# Minibinder variants against a winged helix-turn-helix regulator

The target was a winged helix-turn-helix transcriptional regulator from Actinomycetes.

Target sequence: MRNDVDPLDLKILLLAVEQPRAGVREYSRRLPVARGTVQARLEKLRRLGVLSGWGPTIDTVALGYATKAYVRLSLSQGVLEEVTARLRRIPEVIEADSTAGDSDMLCVVVARGPENLEEVVQRILTVPGVQRTRSETVLRQRIFRRVHPLLEGLQRESAGTGTASPQAVVENADLD

Starting binder sequence: MRVRISATETNVAVVDIYPDGAVDLESQLGDRTSEIEFLLTPRETVRLLRALVRAPRRRAREAAAAGEPAELRVEVQ

This is the structural model for those sequences.
């Protein structure tokens, strides 16, 4: 178990993931704990950076961006910050990381179709400091970004202080 | 099938098109290079090829207006 995140924090995170619009009153009722306790724990989790955002999940395919690609960049020396700043101005670049290995950055790019993807990649290629791009189009998304199974795993670890029998976990289920 | 589209000696796109729908695009823009691997329907491939001709055509016109050597060429092999 992480030093700063306890079993109650995990329950709140699971509720927030499962029912993001339910709100503090409903979380309070379901745990149960006082509403002030839920508010304090949400603020704690936000301060620690564990709860890093609160908002809807938007599907870019449904929004009309049916093409997705991973775009690897090779850069000139010493230009990482400048290139990053320029990439922020390209709306189709929805993620970008600097990486170890053969390339300097990996970007996630969405586009309206293959010709639009080519246009976006050309815009990236013309950013000063970008020397080479290599892109692979996504054929099908198999697992979408998610954290629920990770949180459930942490919850099982905290409840058992290691691995506990299902029977012992059930006997403690009144907390749920 | 290979389609080569060029506007200058250093502004070139080469498209390799395979029967299974795989399409590999290699591009050069000056000293910079780009590679994209796609899987496309025939209709998507045609749209990509049409788009690839449009930008070099514009650049060739701009280079000619500036008095620089430029010529749009499209080769199919």
């Amino acid at each position: 178990m992480r030093n700063d995140v306890d079993p109650l924090d995990l329950k709140i995170l699971l509720l927030a993931v499962e029912q993001p619009r339910a709100g503090v009153r409903e979380y309070s009722r379901r745990l149960p704990v006082a509403r002030g306790t839920v508010q304090a724990r949400l603020e704690k989790l936000r301060r620690l950076g564990v709860l890093s955002g609160w908002g809807p999940t938007i599907d870019t395919v449904a929004l009309g961006y049916a093409t997705k690609a991973y775009v690897r960049l090779s850069l000139s020396q010493g230009v990482l910050e400048e290139v990053t700043a320029r990439l922020r101005r390209i709306p189709e670049v929805i993620e970008a990381d600097s990486t170890a290995g053969d390339s300097d950055m990996l970007c996630v790019v969405v586009a309206r179709g293959p010709e639009n993807l080519e246009e976006v990649v050309q815009r990236i290629l013309t950013v000063p400091g970008v020397q080479r791009t290599r892109s692979e189009t996504v054929l099908r998304q198999r697992i979408f970004r998610r954290v629920h199974p990770l949180l459930e795993g942490l919850q099982r670890e905290s409840a058992g202080t290691g691995t506990a029998s299902p029977q012992a976990v059930v006997e403690n289920a009144d907390l749920d | 099938m290979r389609v080569r589209i060029s506007a200058t000696e250093t502004n070139v796109a080469v498209v390799d098109i395979y029967p299974d729908g795989a399409v590999d695009l290699e591009s050069q823009l000056g000293d910079r290079t780009s590679e994209i691997e796609f899987l496309l329907t025939p209709r998507e491939t045609v749209r990509l090829l049409r788009a690839l001709v449009r930008a070099p055509r514009r650049r060739a016109r701009e280079a000619a207006a500036a008095g620089e050597p430029a010529e749009l060429r499209v080769e199919v092999q």

All structures were computer models, and the effects on binding were predicted from them rather than measured.

Round 1. The binder mutations Leu25→Tyr/Glu37→Gln/Leu40→Met were expected to leave binding about as it was. Leu25 had only grazed target Glu118, whereas tyrosine lay against it and hydrogen-bonded to both Glu118 and Gln122. Gln37 kept the backbone pairing with the target's strand while removing a negative charge near target Glu136, and Met40 rested on target Pro114 as leucine had. The added contacts brought no net benefit, so the starting design remained the parent.

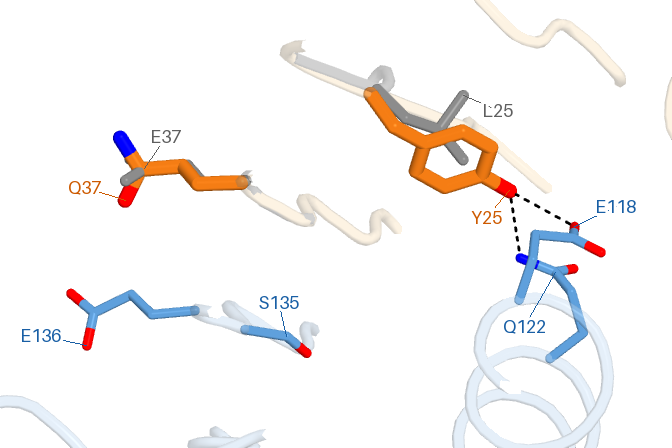
Glu37→Gln and Leu25→Tyr near target Glu118, Gln122 and Glu136, with old side chains gray, new ones orange and target residues blue. The close-ups each come from a single predicted structure, whose polar contacts are dashed; some don't hold up in repeat predictions, and the text doesn't count them.

Round 2. Given Arg32→Lys/Glu37→Pro/Thr41→Ser, the binder was predicted to bind much as before. Lys32 kept arginine's hydrogen bonds to the backbone of target Leu125 and Val127, and exchanged Thr126 for Val130. Proline, which has no amide hydrogen, lost the strand pairing at position 37 but packed against target Ser135. Loop position 41 made no lasting contact either way. The parent was kept.

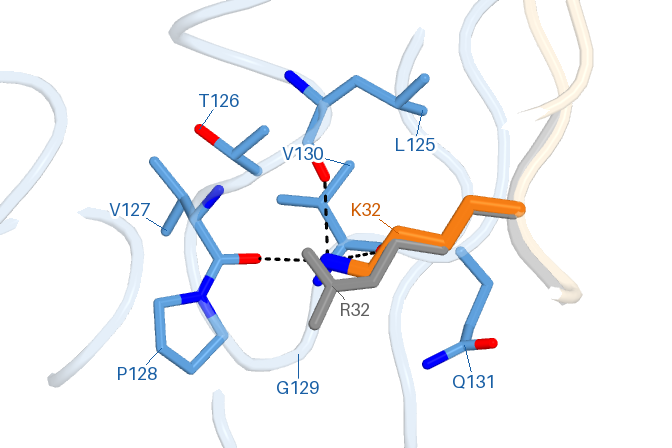
Arg32→Lys beside the target stretch from Leu125 to Gln131.

Round 3. Between the parent and the Glu37→Leu/Ala55→Lys variant, the better predicted binder was the variant. Lys55 reached from the binder's helix to form a salt bridge with target Glu118, where alanine had contributed no stable contact. Leu37 removed the like charge near target Glu136 and preserved the strand pairing, although binder Glu35 lost its contacts with target Arg132 and Arg134. Removing that charge had brought no net gain in earlier combinations, so the new salt bridge may have mattered, but neither mutation was tested alone. Both were carried forward.

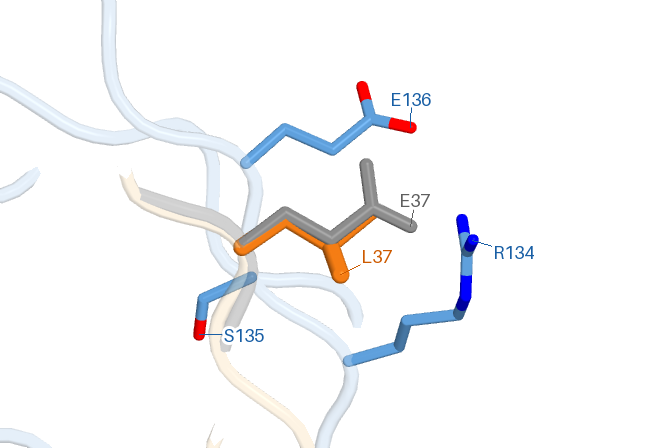
Glu37→Leu beside target Arg134, Ser135 and Glu136.

Round 4. Computed binding strength for Asn11→Asp/Glu26→Arg/Arg32→Lys was higher than for the parent. Only position 32 touched the target steadily, and lysine again bonded to the backbone of Leu125, Val127 and Val130. An ammonium group suits the carbonyls left exposed where a helix ends. However, Lys32 had also been part of the neutral round 2, so indirect effects of the other mutations could not be excluded. This variant became the parent.

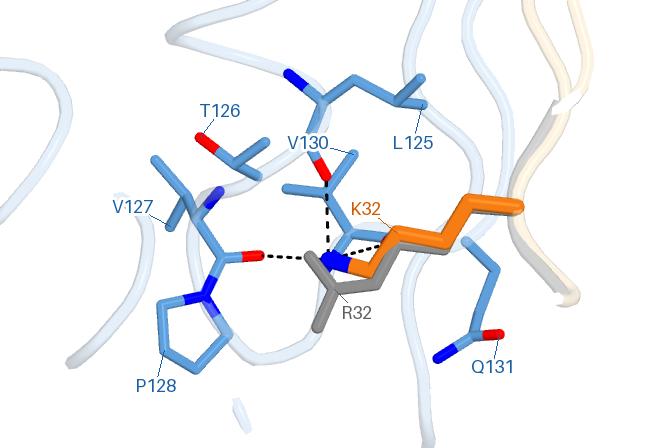
Arg32→Lys with target Leu125, Thr126, Val127 and Val130.

Round 5. Phe38→Leu/Glu44→Asn/Ala51→Ile was expected to weaken binding. Leu38 still met target Pro114 and Thr137, but with a smaller surface than the aromatic ring, and Asn44 lost glutamate's contact with Pro114. Ile51 gained packing against target Glu115. Thinner coverage of Pro114 was a plausible cause, and the mutations were dropped.

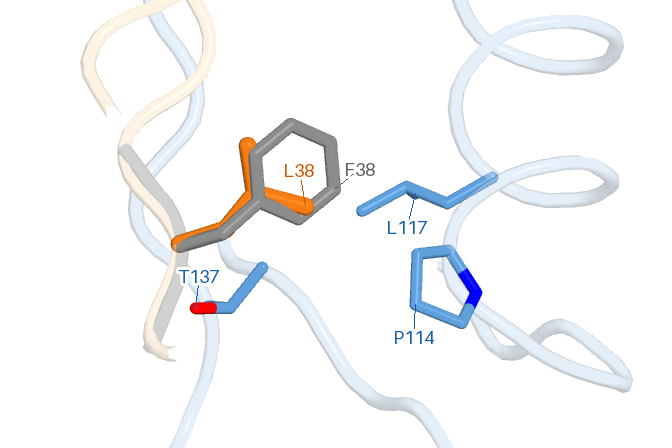
Phe38→Leu near target Pro114, Leu117 and Thr137.

Round 6. With Ser34→Thr/Leu48→Tyr/Leu52→Phe, the binder was predicted to bind far worse. Thr34 kept the hydrogen bond to target Thr133 and added contact with Leu125. Tyr48 pressed against target Pro114 and Glu115 and bonded to Glu118, all of which leucine had merely brushed. Meanwhile Phe52 gave up most of the packing on Glu118, and binder Glu44 lost Pro114. Two new rings may have fitted poorly between the binder and target helices. The parent stayed.

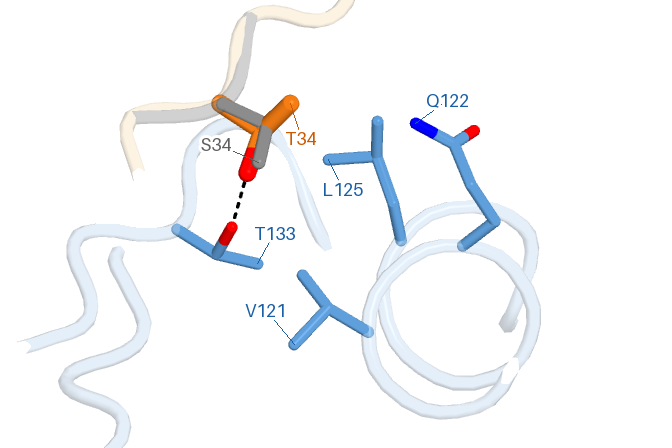
Ser34→Thr near target Val121, Leu125 and Thr133.

Round 7. Of the parent and the Thr33→Gln/Ile36→Thr/Leu52→His variant, the parent was modelled as the better binder and was retained. Gln33 preserved the backbone pairing, and His52 still lay against target Glu118. Ile36 had packed against target Glu118, Val121 and Ser135; threonine hydrogen-bonded to Glu118 but lost Val121. Binder Glu44 also lost target Pro114. The polar bond at position 36 was possibly a poor exchange for nonpolar packing.

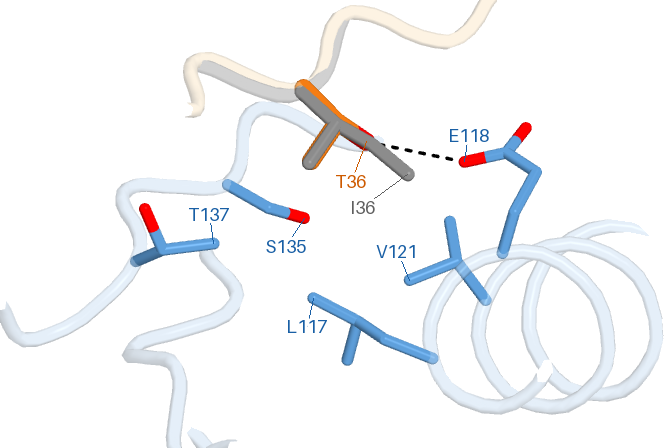
Ile36→Thr among target Glu118, Val121 and Ser135.

Round 8. Pro56→Tyr was expected to improve binding. Neither residue made a persistent contact with the target, so the contacts did not explain the gain. Proline interrupts helical hydrogen bonding, and replacing it may have steadied the binder helix that carried Leu52 and Lys55. Tyr56 was carried forward.

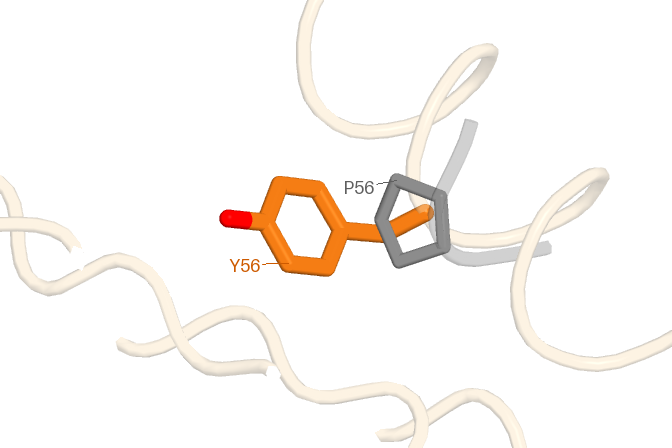
Pro56→Tyr, with no target residue near enough to be drawn.

Round 9. Once given Lys32→Tyr/Ser34→Asn, the binder was computed to bind far worse. Tyr32 lay against target Leu125, Val130 and Gln131 but made none of lysine's hydrogen bonds to the backbone. Asn34 touched target Val121 and lost serine's bond to Thr133. Both mutations thus traded hydrogen bonds for packing, and either could have been responsible. The parent was unchanged.

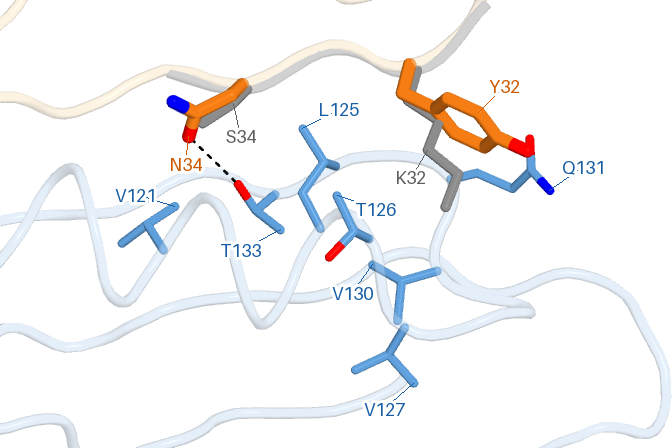
Lys32→Tyr and Ser34→Asn near target Val121, Leu125, Val130 and Thr133.

Round 10. Predicted binding strength for Thr33→Ser/Leu39→Gln was about level with the parent, which was kept. Position 33 paired with target Gln131 and Thr133 through its backbone, which serine did just as threonine had. Gln39 took over leucine's contact with target Leu139, suggesting that this spot did not require a fully nonpolar side chain.

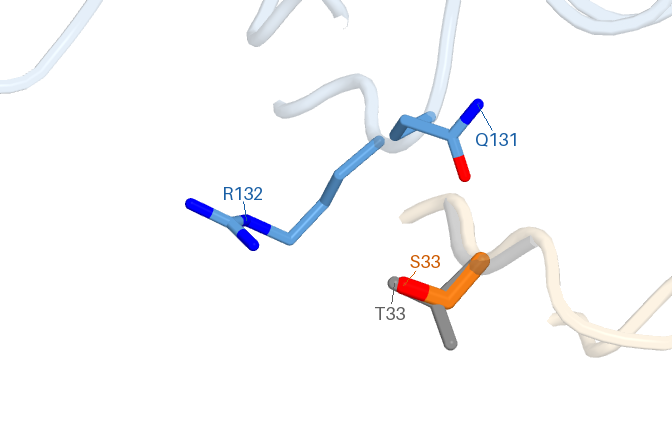
Thr33→Ser beside target Gln131 and Arg132.

Round 11. Lys32→Thr/Glu35→Gln/Leu52→Lys was expected to weaken binding greatly. The short Thr32 retained only contact with target Gln131, losing the bonds to the target backbone. Gln35 stayed paired with the target strand but lacked the salt bridge that Glu35 made to target Arg134 in this parent. Binder Ser34 also lost its bond to target Thr133. A new salt bridge from Lys52 to target Glu118 apparently could not offset these losses, and the variant was set aside.

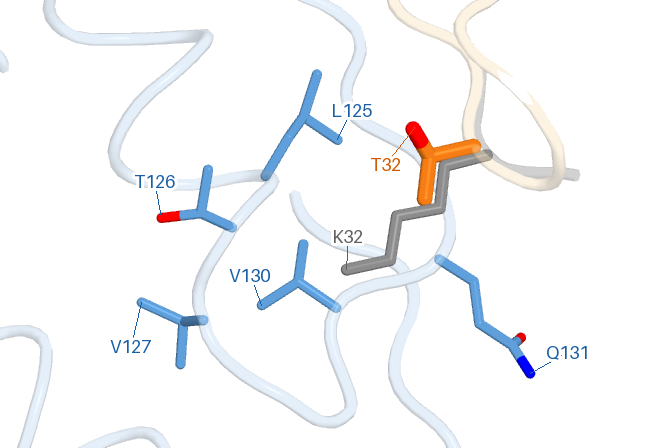
Lys32→Thr near target Leu125, Val127, Val130 and Gln131.

Round 12. Given Thr33→Ser alone, the binder was predicted to bind about the same. The backbone bonds to target Gln131 and Thr133 persisted, and binder Lys55 gained a hydrogen bond to target Gln122. As in round 10, threonine's methyl group appeared dispensable. The parent kept Thr33.

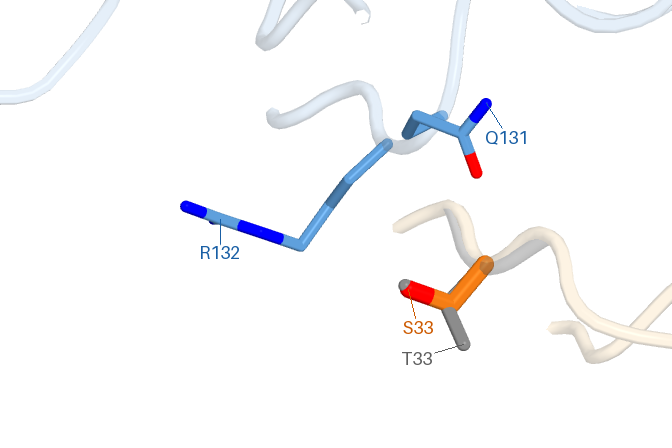
Thr33→Ser with target Gln131 and Arg132.

Round 13. Between the parent and the Glu35→Asn/Arg59→Trp variant, neither was clearly the better predicted binder. Asn35 kept the strand pairing and packed against target Arg134 in place of the salt bridge. Trp59 settled on target Gln122, which arginine had scarcely reached. Either the salt bridge was worth little or the added packing compensated for it. Neither mutation was retained.

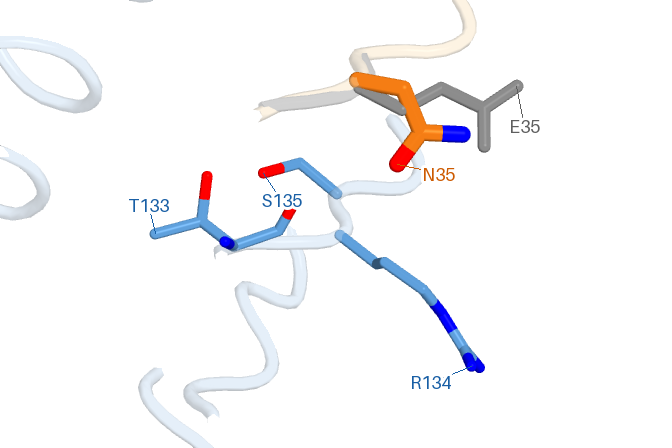
Glu35→Asn beside target Thr133, Arg134 and Ser135.

Round 14. Modelled binding strength for Lys32→Ile/Glu35→Arg/Ile36→Trp was far lower than for the parent. The binder shifted on the target, with Arg35 pairing to Ser135 and Thr137 instead of Thr133 and Ser135, and without the salt bridge to Arg134. Ile32 could not supply lysine's hydrogen bonds, and Trp36 left target Val121 for contacts including Leu117 and Thr137. Binder Thr33, Ser34 and Leu37 lost hydrogen bonds too. Tryptophan's bulk or the reversed charge may have pushed the strand out of register. The variant was discarded.

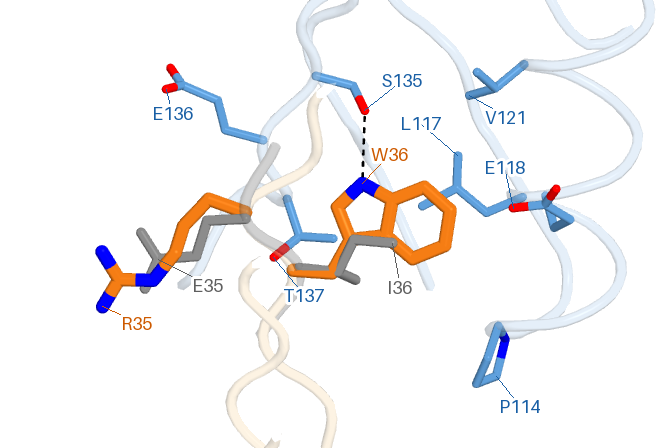
Ile36→Trp and Glu35→Arg near target Leu117, Val121, Ser135 and Thr137, with the old binder laid onto the new pose.

Round 15. Lys32→Asn/Glu35→Ser/Arg47→Tyr was expected to weaken binding. Asn32 still touched target Leu125 and Gln131 but no longer bonded to the backbone, probably for lack of reach. Ser35 kept the strand pairing and lost the salt bridge to target Arg134, while Tyr47, like arginine, only skimmed target Glu115. The parent was retained.

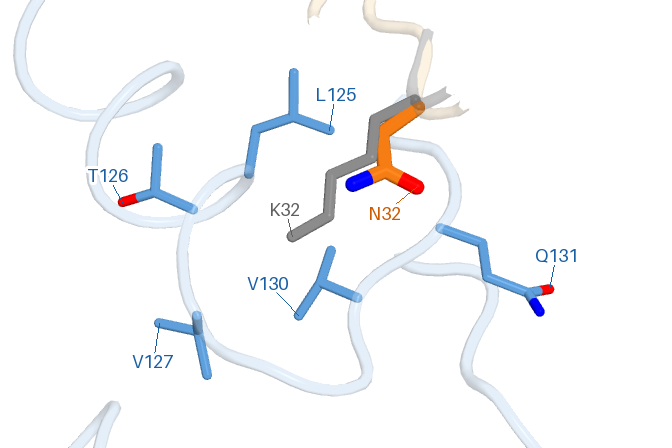
Lys32→Asn near target Leu125, Val127, Val130 and Gln131.

Round 16. With Leu25→Phe/Ile36→Val/Ala51→Leu, the binder was predicted to bind far worse. Val36 held target Val121 and Ser135 but lost Glu118, against which Phe25 now packed. Leu51 pressed on target Glu115, and binder Leu48 switched from Glu115 to Glu118. A smaller residue at position 36 and bulkier ones elsewhere may have disturbed the fit, although the contacts did not account for so large a drop. These mutations were dropped.

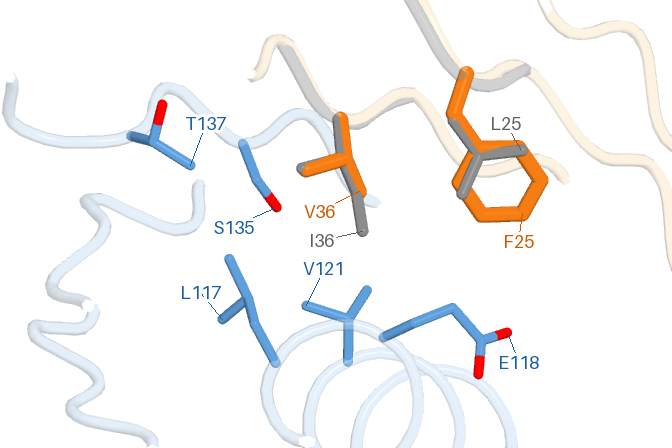
Ile36→Val and Leu25→Phe near target Glu118, Val121 and Ser135.

The best design overall was the round 8 variant, which carried Asn11→Asp/Glu26→Arg/Arg32→Lys/Glu37→Leu/Ala55→Lys/Pro56→Tyr. It was predicted to bind far better than the start, and its interface was modelled with confidence.

Final binder sequence: MRVRISATETDVAVVDIYPDGAVDLRSQLGDKTSEILFLLTPRETVRLLRALVRKYRRRAREAAAAGEPAELRVEVQ

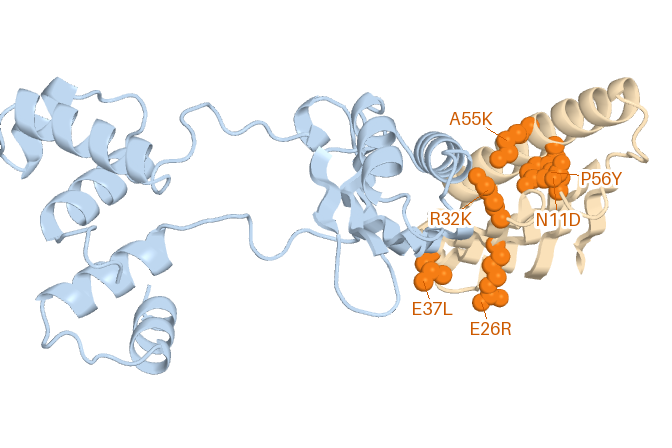
The final complex, with the target pale blue, the binder pale orange and side chains that differ from the start as orange spheres.

The predictions favored a binder strand paired with target Gln131 to Thr137 through the backbone of positions 33, 35 and 37, where side chains had some latitude. Binder position 32 appeared to need a long, positive side chain, lysine or arginine, to bond to the target backbone around Leu125 and Val127. The best design also kept a small hydroxyl at 34 for target Thr133, isoleucine at 36 for target Val121 and Glu118, and phenylalanine at 38 for target Pro114. On the binder's helix, the predictions favored leucines at 48 and 52, lysine at 55 facing target Glu118, and tyrosine over proline at 56.

They disfavored variants with an uncharged residue at binder position 32, a smaller or much larger one at 36, or extra bulk at 48 or 51, even when new contacts appeared. Only Pro56→Tyr and Thr33→Ser were tested alone, so the other preferences were inferred from combined mutations.